The binder, a nanobody, covers a mostly helical surface of an addiction module antidote protein from Pseudomonadota, where nonpolar side chains lie among charged ones. All structures and binding effects here are computed predictions, not experimental findings.

Target sequence: MSESGSSHDSLSPVDLKLLQKAFATGDQAVIVDALGVVARAKGMTAVAQATGVTRKALYIALGEGGNPRFSTLLAVADALGFRLQVAEKK

Starting binder sequence: QVQLQESGGGLVQPGGSLRLSCSASGSISGFASMGWYRQALGKQRELVANIFIRGFEFYIDSVKGRFTISRDNAKNMVYLQMNSLKPEDTAVYFCNAYPAVYSPSGNDSPYWGQGTQVTVSS

The two are predicted to dock like this:
């Protein structure tokens, strides 16, 4: 029997690829937009609950012109099911 | 209320091309993203391509290099140019859009069009 809270699975391969491609650009606007796309697809209410950020604050942070605090970015990453790693820049 | 309407579907032979169009009754600059999904008979709806408000494009692997998503904010249009079509591309194609602006009502649901049939028949 699955719980509704346990219906979270790993980040989908498509969403992971989208995020990887966005982060690889190094462009804040693209990265924020990608986080926003994935968060909206997962459900902004669910992400807000998981991050402890209000739905309104999430729409602002992950919307056009958004500049989330780094703490918000880390919380969103955790809620969406991915973590940040460091790679050498060529 | 926002309404999305697709057009441009049809019957084509393998290797053919189609251009799908999606018109919005409101400004598409009010959406965080717009995209195309497809649903083949007996299958679940799947993402095909997304375009972000600032123009970043994302495609699933099976269509990359063959399909191109674009938007024209002045005309409130989103397009999907589909080239080198294959029988496995046969599906109903849906345009969708996610609202950019917070709604106190708590409705985060995307808007969907009615769909347009694409049939690739050998």
């Amino acid at each position: 029997m699955s719980e509704s809270g346990s219906s979270h699975d790993s980040l989908s391969p498509v969403d992971l690829k989208l995020l990887q491609k966005a982060f690889a650009t190094g462009d804040q606007a693209v990265i924020v937009d990608a986080l926003g796309v994935v968060a909206r697809a997962k459900g902004m209410t669910a992400v807000a609950q998981a991050t402890g950020v209000t739905r309104k604050a999430l729409y602002i942070a992950l919307g056009e012109g958004g500049n989330p605090r780094f703490s918000t970015l880390l919380a969103v990453a955790d809620a969406l099911g991915f973590r940040l790693q460091v790679a050498e820049k060529k | 209320q926002v309404q999305l309407q697709e057009s441009g579907g049809g019957l084509v032979q393998p290797g053919g091309s189609l251009r799908l169009s999606c018109s919005a009754s409101g400004s598409i600059s009010g959406f965080a993203s717009m995209g195309w999904y497809r649903q083949a008979l007996g299958k679940q709806r799947e993402l095909v391509a997304n375009i972000f408000i600032r123009g970043f494009e994302f495609y699933i692997d099976s269509v990359k290099g063959r399909f191109t998503i674009s938007r024209d904010n002045a005309k409130n249009m989103v397009y999907l140019q589909m080239n080198s079509l294959k029988p496995e591309d046969t599906a109903v194609y849906f345009c969708n859009a996610y609202p950019a602006v917070y709604s106190p009502s708590g409705n985060d649901s995307p808007y969907w069009g009615q769909g347009t049939q694409v049939t690739v028949s050998s």

Numbering is sequential along each chain, without an antibody scheme. Every swap is in the binder, and each step starts from the best design so far.

Step 1 combines Arg54Asp, Tyr98Lys and Gly106Pro. Arg54 (CDR2) forms a salt bridge with target Asp33; in CDR3, Tyr98 rests on target Arg40 and Ala41, and Gly106 grazes Thr45 and Arg55. Predicted binding is far worse than that of the starting design. No reliable pose emerges, though an acid facing target Asp33 may be repelled.

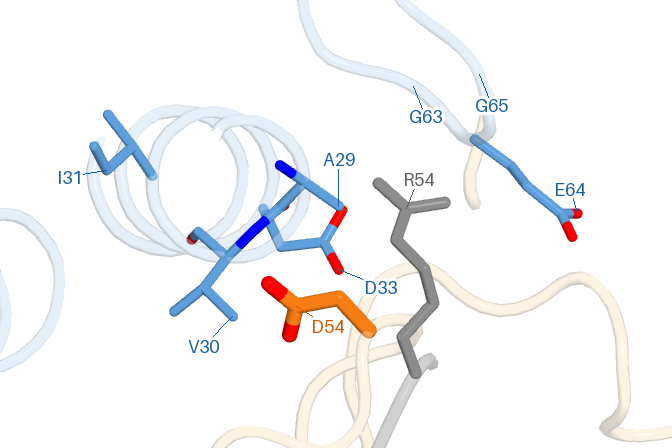
Arg54Asp overlaid on the earlier pose near target Ala29 and Asp33, with the old side chain gray, the new orange and target residues blue. In every panel, a dashed line is a polar contact in that particular model; the description keeps to bonds found in a majority of the models.

Step 2 makes Ala100Ser and Asn107Asp in CDR3. Ala100 makes a backbone hydrogen bond to target Arg40, and Asn107 brushes target Arg55. Modelled binding strength persists, and the swaps are not kept. The hydrogen bond goes and both new residues make only glancing contact, suggesting the old ones contribute little.

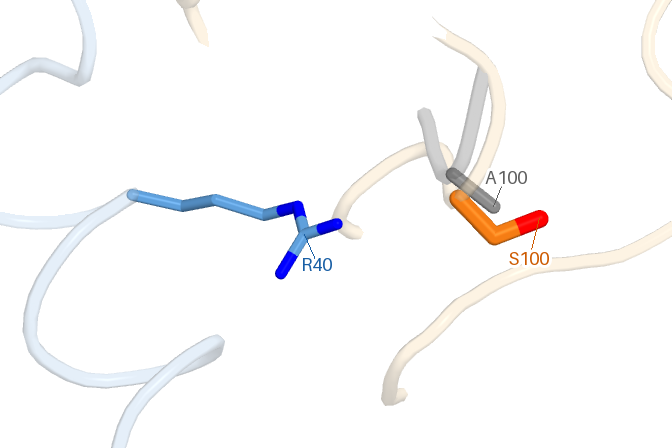
Ala100Ser beside target Arg40.

Step 3 pairs Tyr98Ile with Tyr102Asp (CDR3), replacing rings that touch target Arg40 and Ala41, and Arg55, Lys56 and Tyr59, respectively. Computed affinity stays at baseline, and neither swap is retained. Ile98 still meets target Arg40, while Asp102 contacts Tyr59 and pairs with Arg55, perhaps offsetting hydrogen bonds lost elsewhere.

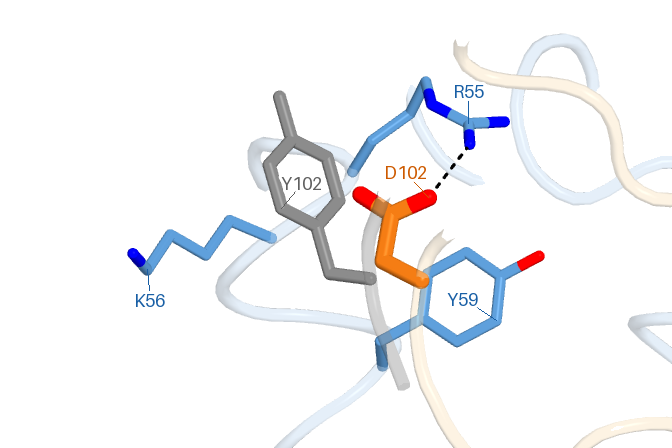
Tyr102Asp beside target Arg55, Lys56 and Tyr59.

Step 4 introduces Gly106Thr and Asp108Asn. Gly106 has little contact, whereas Asp108 (CDR3) hydrogen-bonds to target Thr45 and Tyr59 and forms a salt bridge with Arg55. Engagement with the target is predicted to fade. The pose is uncertain, but losing the charge opposite target Arg55 is a plausible cause.

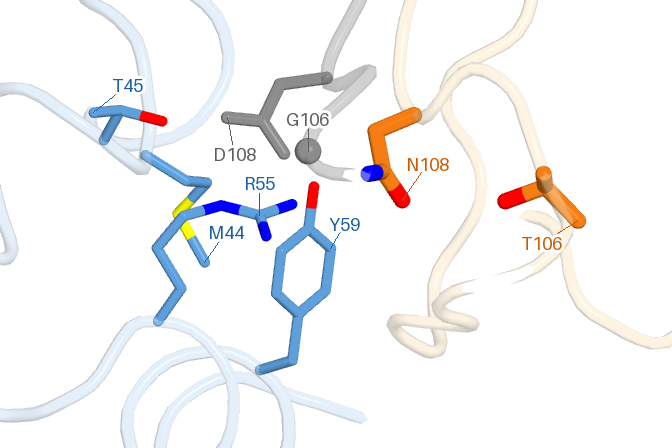
Asp108Asn and Gly106Thr overlaid on the earlier pose near target Thr45, Arg55 and Tyr59.

Step 5 tries Ser29Arg (CDR1), at a position without lasting contact, and Arg54Gln, which replaces the partner of target Ala29 and Asp33. For predicted binding this is neither a gain nor a loss, and the starting design stays. Arg29 finds no steady partner and Gln54 only skims the surface, so that salt bridge appears dispensable.

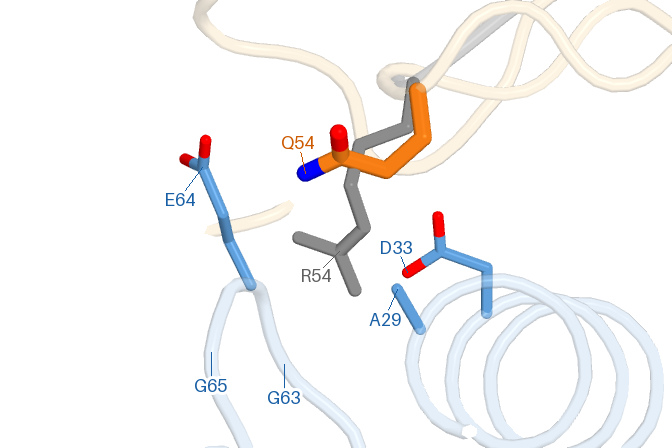
Arg54Gln beside target Ala29 and Asp33.

Step 6 combines Phe56Leu, Val101Met and Asp108Gly. Phe56 (CDR2) lies against target Lys21 and Val30, Val101 (CDR3) grazes target Tyr59, and Asp108 pairs with target Arg55. Modelled binding is far worse than that of the best design so far. The binder cannot be placed reliably; removal of the acid is again a suspect.

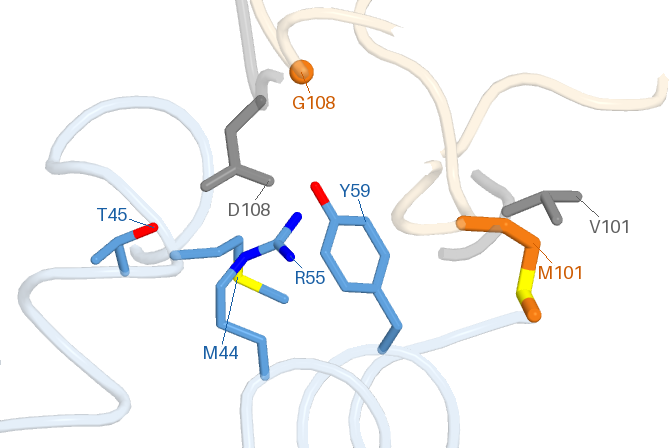
Asp108Gly and Val101Met overlaid on the earlier pose near target Arg55 and Tyr59.

Step 7 makes Ala100Leu, at the backbone link to target Arg40, and Tyr102Pro, replacing the ring against target Arg55, Lys56 and Tyr59. Predicted binding strength grows, and both swaps carry forward. Leu100 keeps the link and reaches target Glu64, while Pro102 sits on target Tyr59. Added contact and a stiffer loop may both help.

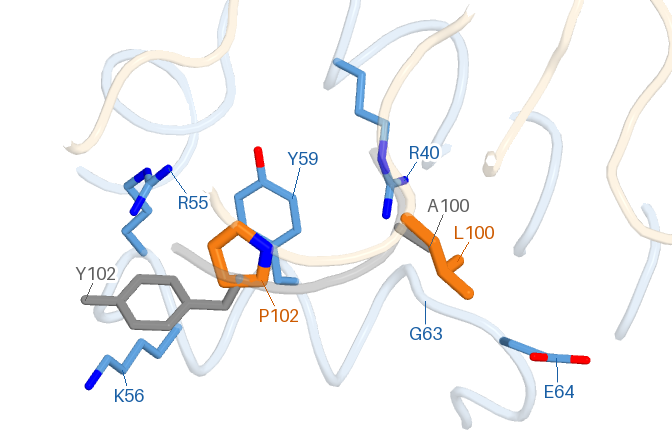
Ala100Leu and Tyr102Pro beside target Arg40, Tyr59 and Glu64.

Step 8 introduces Ser33Leu (CDR1), Tyr98Trp and Pro102Tyr. The old residues respectively brush target Val37, cover Arg40 and Ala41, and touch Tyr59. Against the best design so far, the swaps lower computed affinity. The new residues meet target Val37, Arg40 and Tyr59, but CDR3 backbone hydrogen bonds rearrange and Leu100 loses its link to Arg40, possibly reflecting the missing proline.

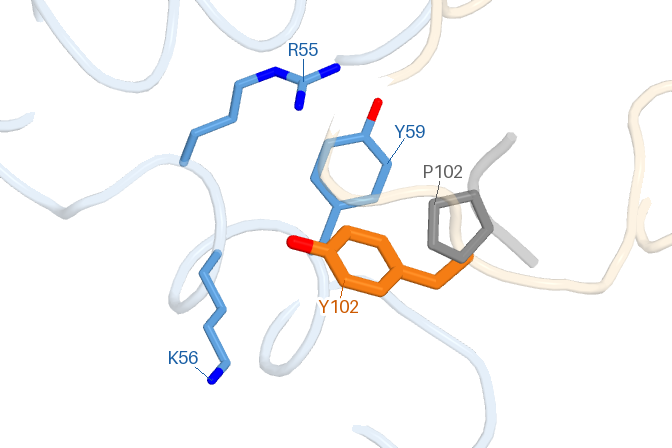
Pro102Tyr near target Arg55, Lys56 and Tyr59, with the old binder overlaid on the new pose.

Step 9 pairs Tyr98Glu with Asp108Asn, replacing the ring on target Arg40 and Ala41 and the acid facing target Arg55. Engagement is expected to fade sharply. No dependable pose results; losing nonpolar contact may compound the loss of the salt bridge.

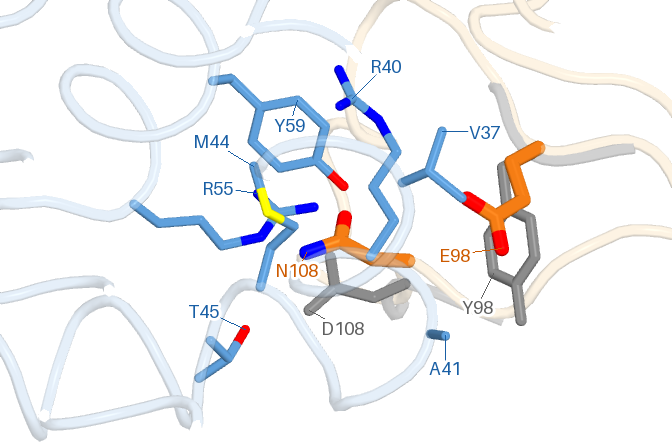
Asp108Asn and Tyr98Glu overlaid on the earlier pose near target Arg40, Ala41 and Arg55.

Step 10 tries Ala32Leu (CDR1) and Tyr98Trp. Both old residues touch target Arg40, and the tyrosine also meets Ala41. In predicted binding this improves on the best design so far, and both swaps are kept. Leu32 contacts target Asp33 and Val37, and Trp98 spans Val37, Arg40 and Ala41. Fuller burial of this valine probably outweighs the hydrogen bonds lost from CDR3.

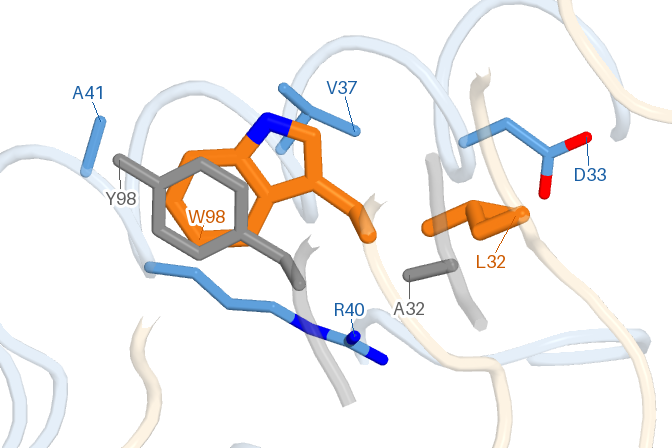
Tyr98Trp and Ala32Leu beside target Asp33, Val37, Arg40 and Ala41.

Step 11 combines Leu32Ile, Leu100Phe and Asp108Glu. Leu32 touches target Asp33 and Val37, Leu100 touches target Glu64, and Asp108 now only hydrogen-bonds to target Tyr59. Modelled binding is better than that of the best design so far, and all three carry forward. Ile32 adds target Arg40, and Phe100 covers target Gly63 and Glu64 and restores the backbone bond to Arg40. Glu108 pairs with target Arg55 and hydrogen-bonds to the Met44 backbone, perhaps aided by its longer reach.

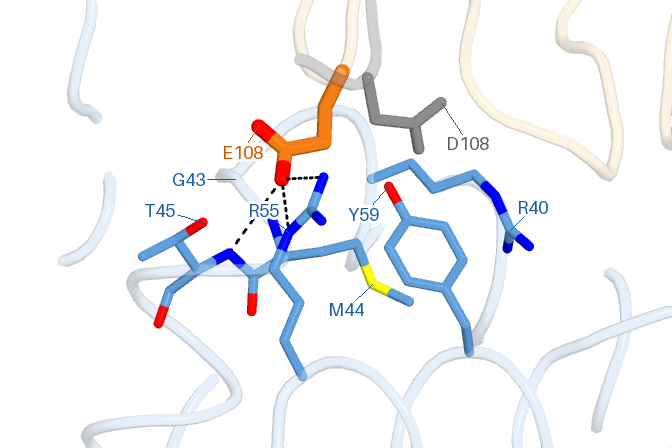
Asp108Glu beside target Gly43, Met44, Arg55 and Tyr59.

Step 12 makes Ile32Leu, Phe100Leu and Pro104Asp. The first two positions both contact target Arg40, while Pro104 (CDR3) has no steady partner. Computed binding strength shrinks. Leu32 loses target Arg40, Leu100 loses Arg40 and Gly63, and Asp104 merely grazes target Arg55, suggesting a looser fit.

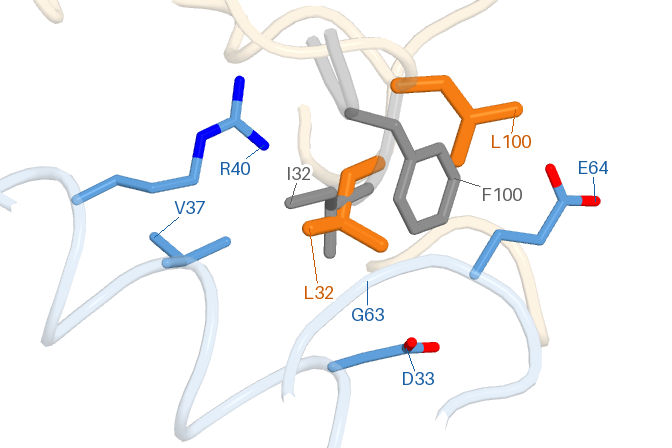
Phe100Leu and Ile32Leu beside target Val37, Arg40, Gly63 and Glu64.

Step 13 introduces Phe56Trp and Phe58Ile in CDR2. Both rings lie on target Leu18 and Lys21; the first also reaches Ala22, Thr25 and Val30, the second Val14 and Lys17. The swaps greatly lower predicted affinity. Trp56 loses target Thr25, and Ile58 loses Val14 and Lys17, so this patch may need a particular shape as well as nonpolar character.

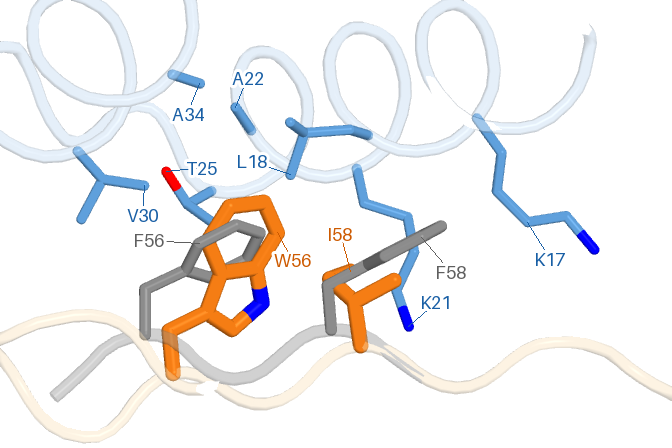
Phe56Trp and Phe58Ile beside target Lys17, Leu18, Lys21 and Thr25.

Step 14 pairs Phe31Met (CDR1), at a position without steady contact, with Phe100Leu, replacing the ring on target Gly63 and Glu64. Modelled engagement fades markedly. Leu100 loses target Gly63 and Ile32 slips off target Arg40. These small changes do not explain so large a drop; Phe31 might support its own loop.

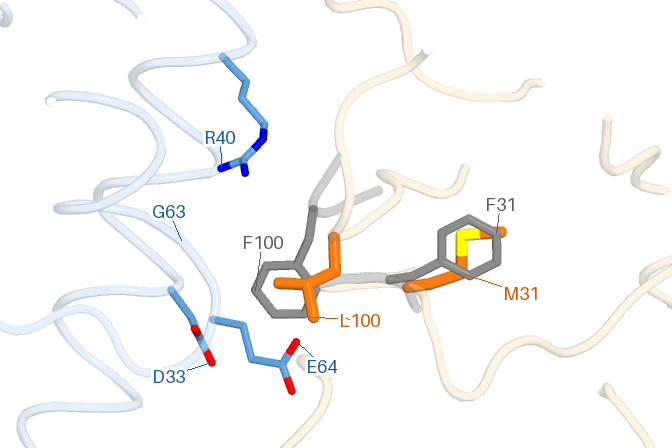
Phe100Leu and Phe31Met with target Asp33, Arg40, Gly63 and Glu64.

Step 15 tries Ile32Leu, Asn107Ser and Glu108Asp. Ile32 touches target Asp33, Val37 and Arg40, Asn107 has no lasting contact, and Glu108 meets target Gly43, Met44 and Arg55. Predicted binding neither gains nor loses, and the swaps are set aside. Leu32 covers similar ground, Ser107 makes light contact, and Asp108 keeps the salt bridge, suggesting that either acid can serve.

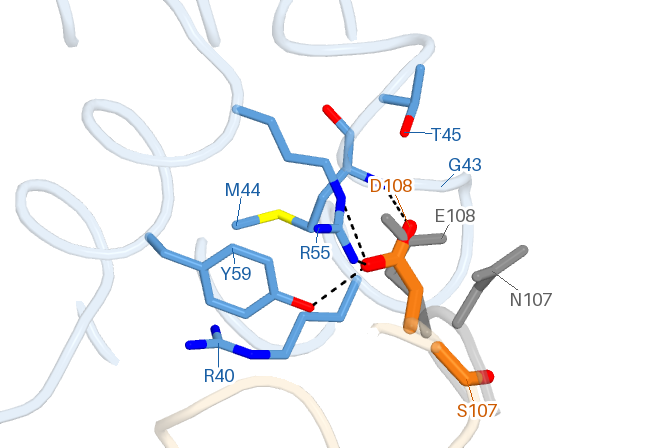
Glu108Asp and Asn107Ser beside target Met44, Arg55 and Tyr59.

Step 16 combines Arg54Pro, Phe58Lys and Glu108Val. Arg54 rests on target Ala29, Phe58 on the patch around target Leu18, and Glu108 pairs with target Arg55. Computed binding is far worse than that of the best design so far. No trustworthy pose remains; a charge on the nonpolar patch, the missing acid and a constrained backbone could each contribute.

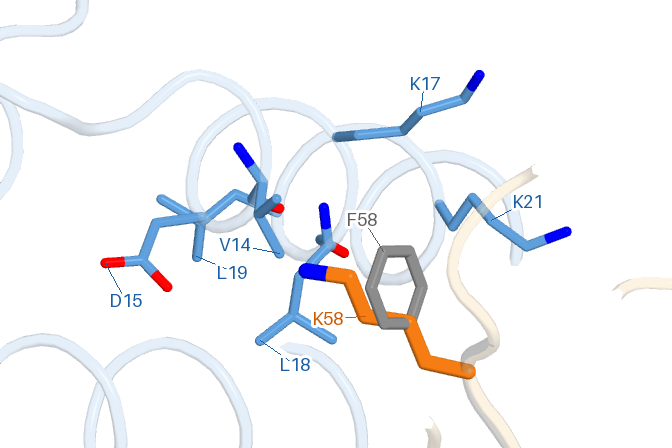
Phe58Lys overlaid on the earlier pose near target Val14, Lys17, Leu18 and Lys21.

The best design overall comes from step 11 and is predicted to bind far better than the start. It carries Ala32Ile, Tyr98Trp, Ala100Phe, Tyr102Pro and Asp108Glu.

Final binder sequence: QVQLQESGGGLVQPGGSLRLSCSASGSISGFISMGWYRQALGKQRELVANIFIRGFEFYIDSVKGRFTISRDNAKNMVYLQMNSLKPEDTAVYFCNAWPFVPSPSGNESPYWGQGTQVTVSS

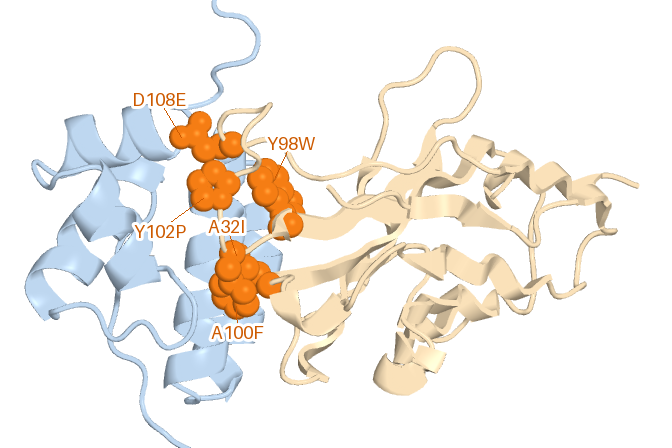
The final complex, with the target pale blue, the binder pale orange and side chains that differ from the start as orange spheres.

The predictions favor broad nonpolar contact and a well-placed acid, although no swap is tested alone. Binder Phe52, Phe56 and Phe58 cover the surface around target Leu18. Isoleucine or leucine at binder position 32, together with Trp98, suits target Val37 and Arg40. Binder Phe100 suits the target loop at Gly63 and Glu64, Pro102 sits on target Tyr59, and glutamate or aspartate at position 108 pairs with target Arg55. The changes to avoid are those seen in variants predicted to bind more weakly: neutralizing position 108, placing a charge at 98, shrinking Phe100, or replacing Phe56 and Phe58.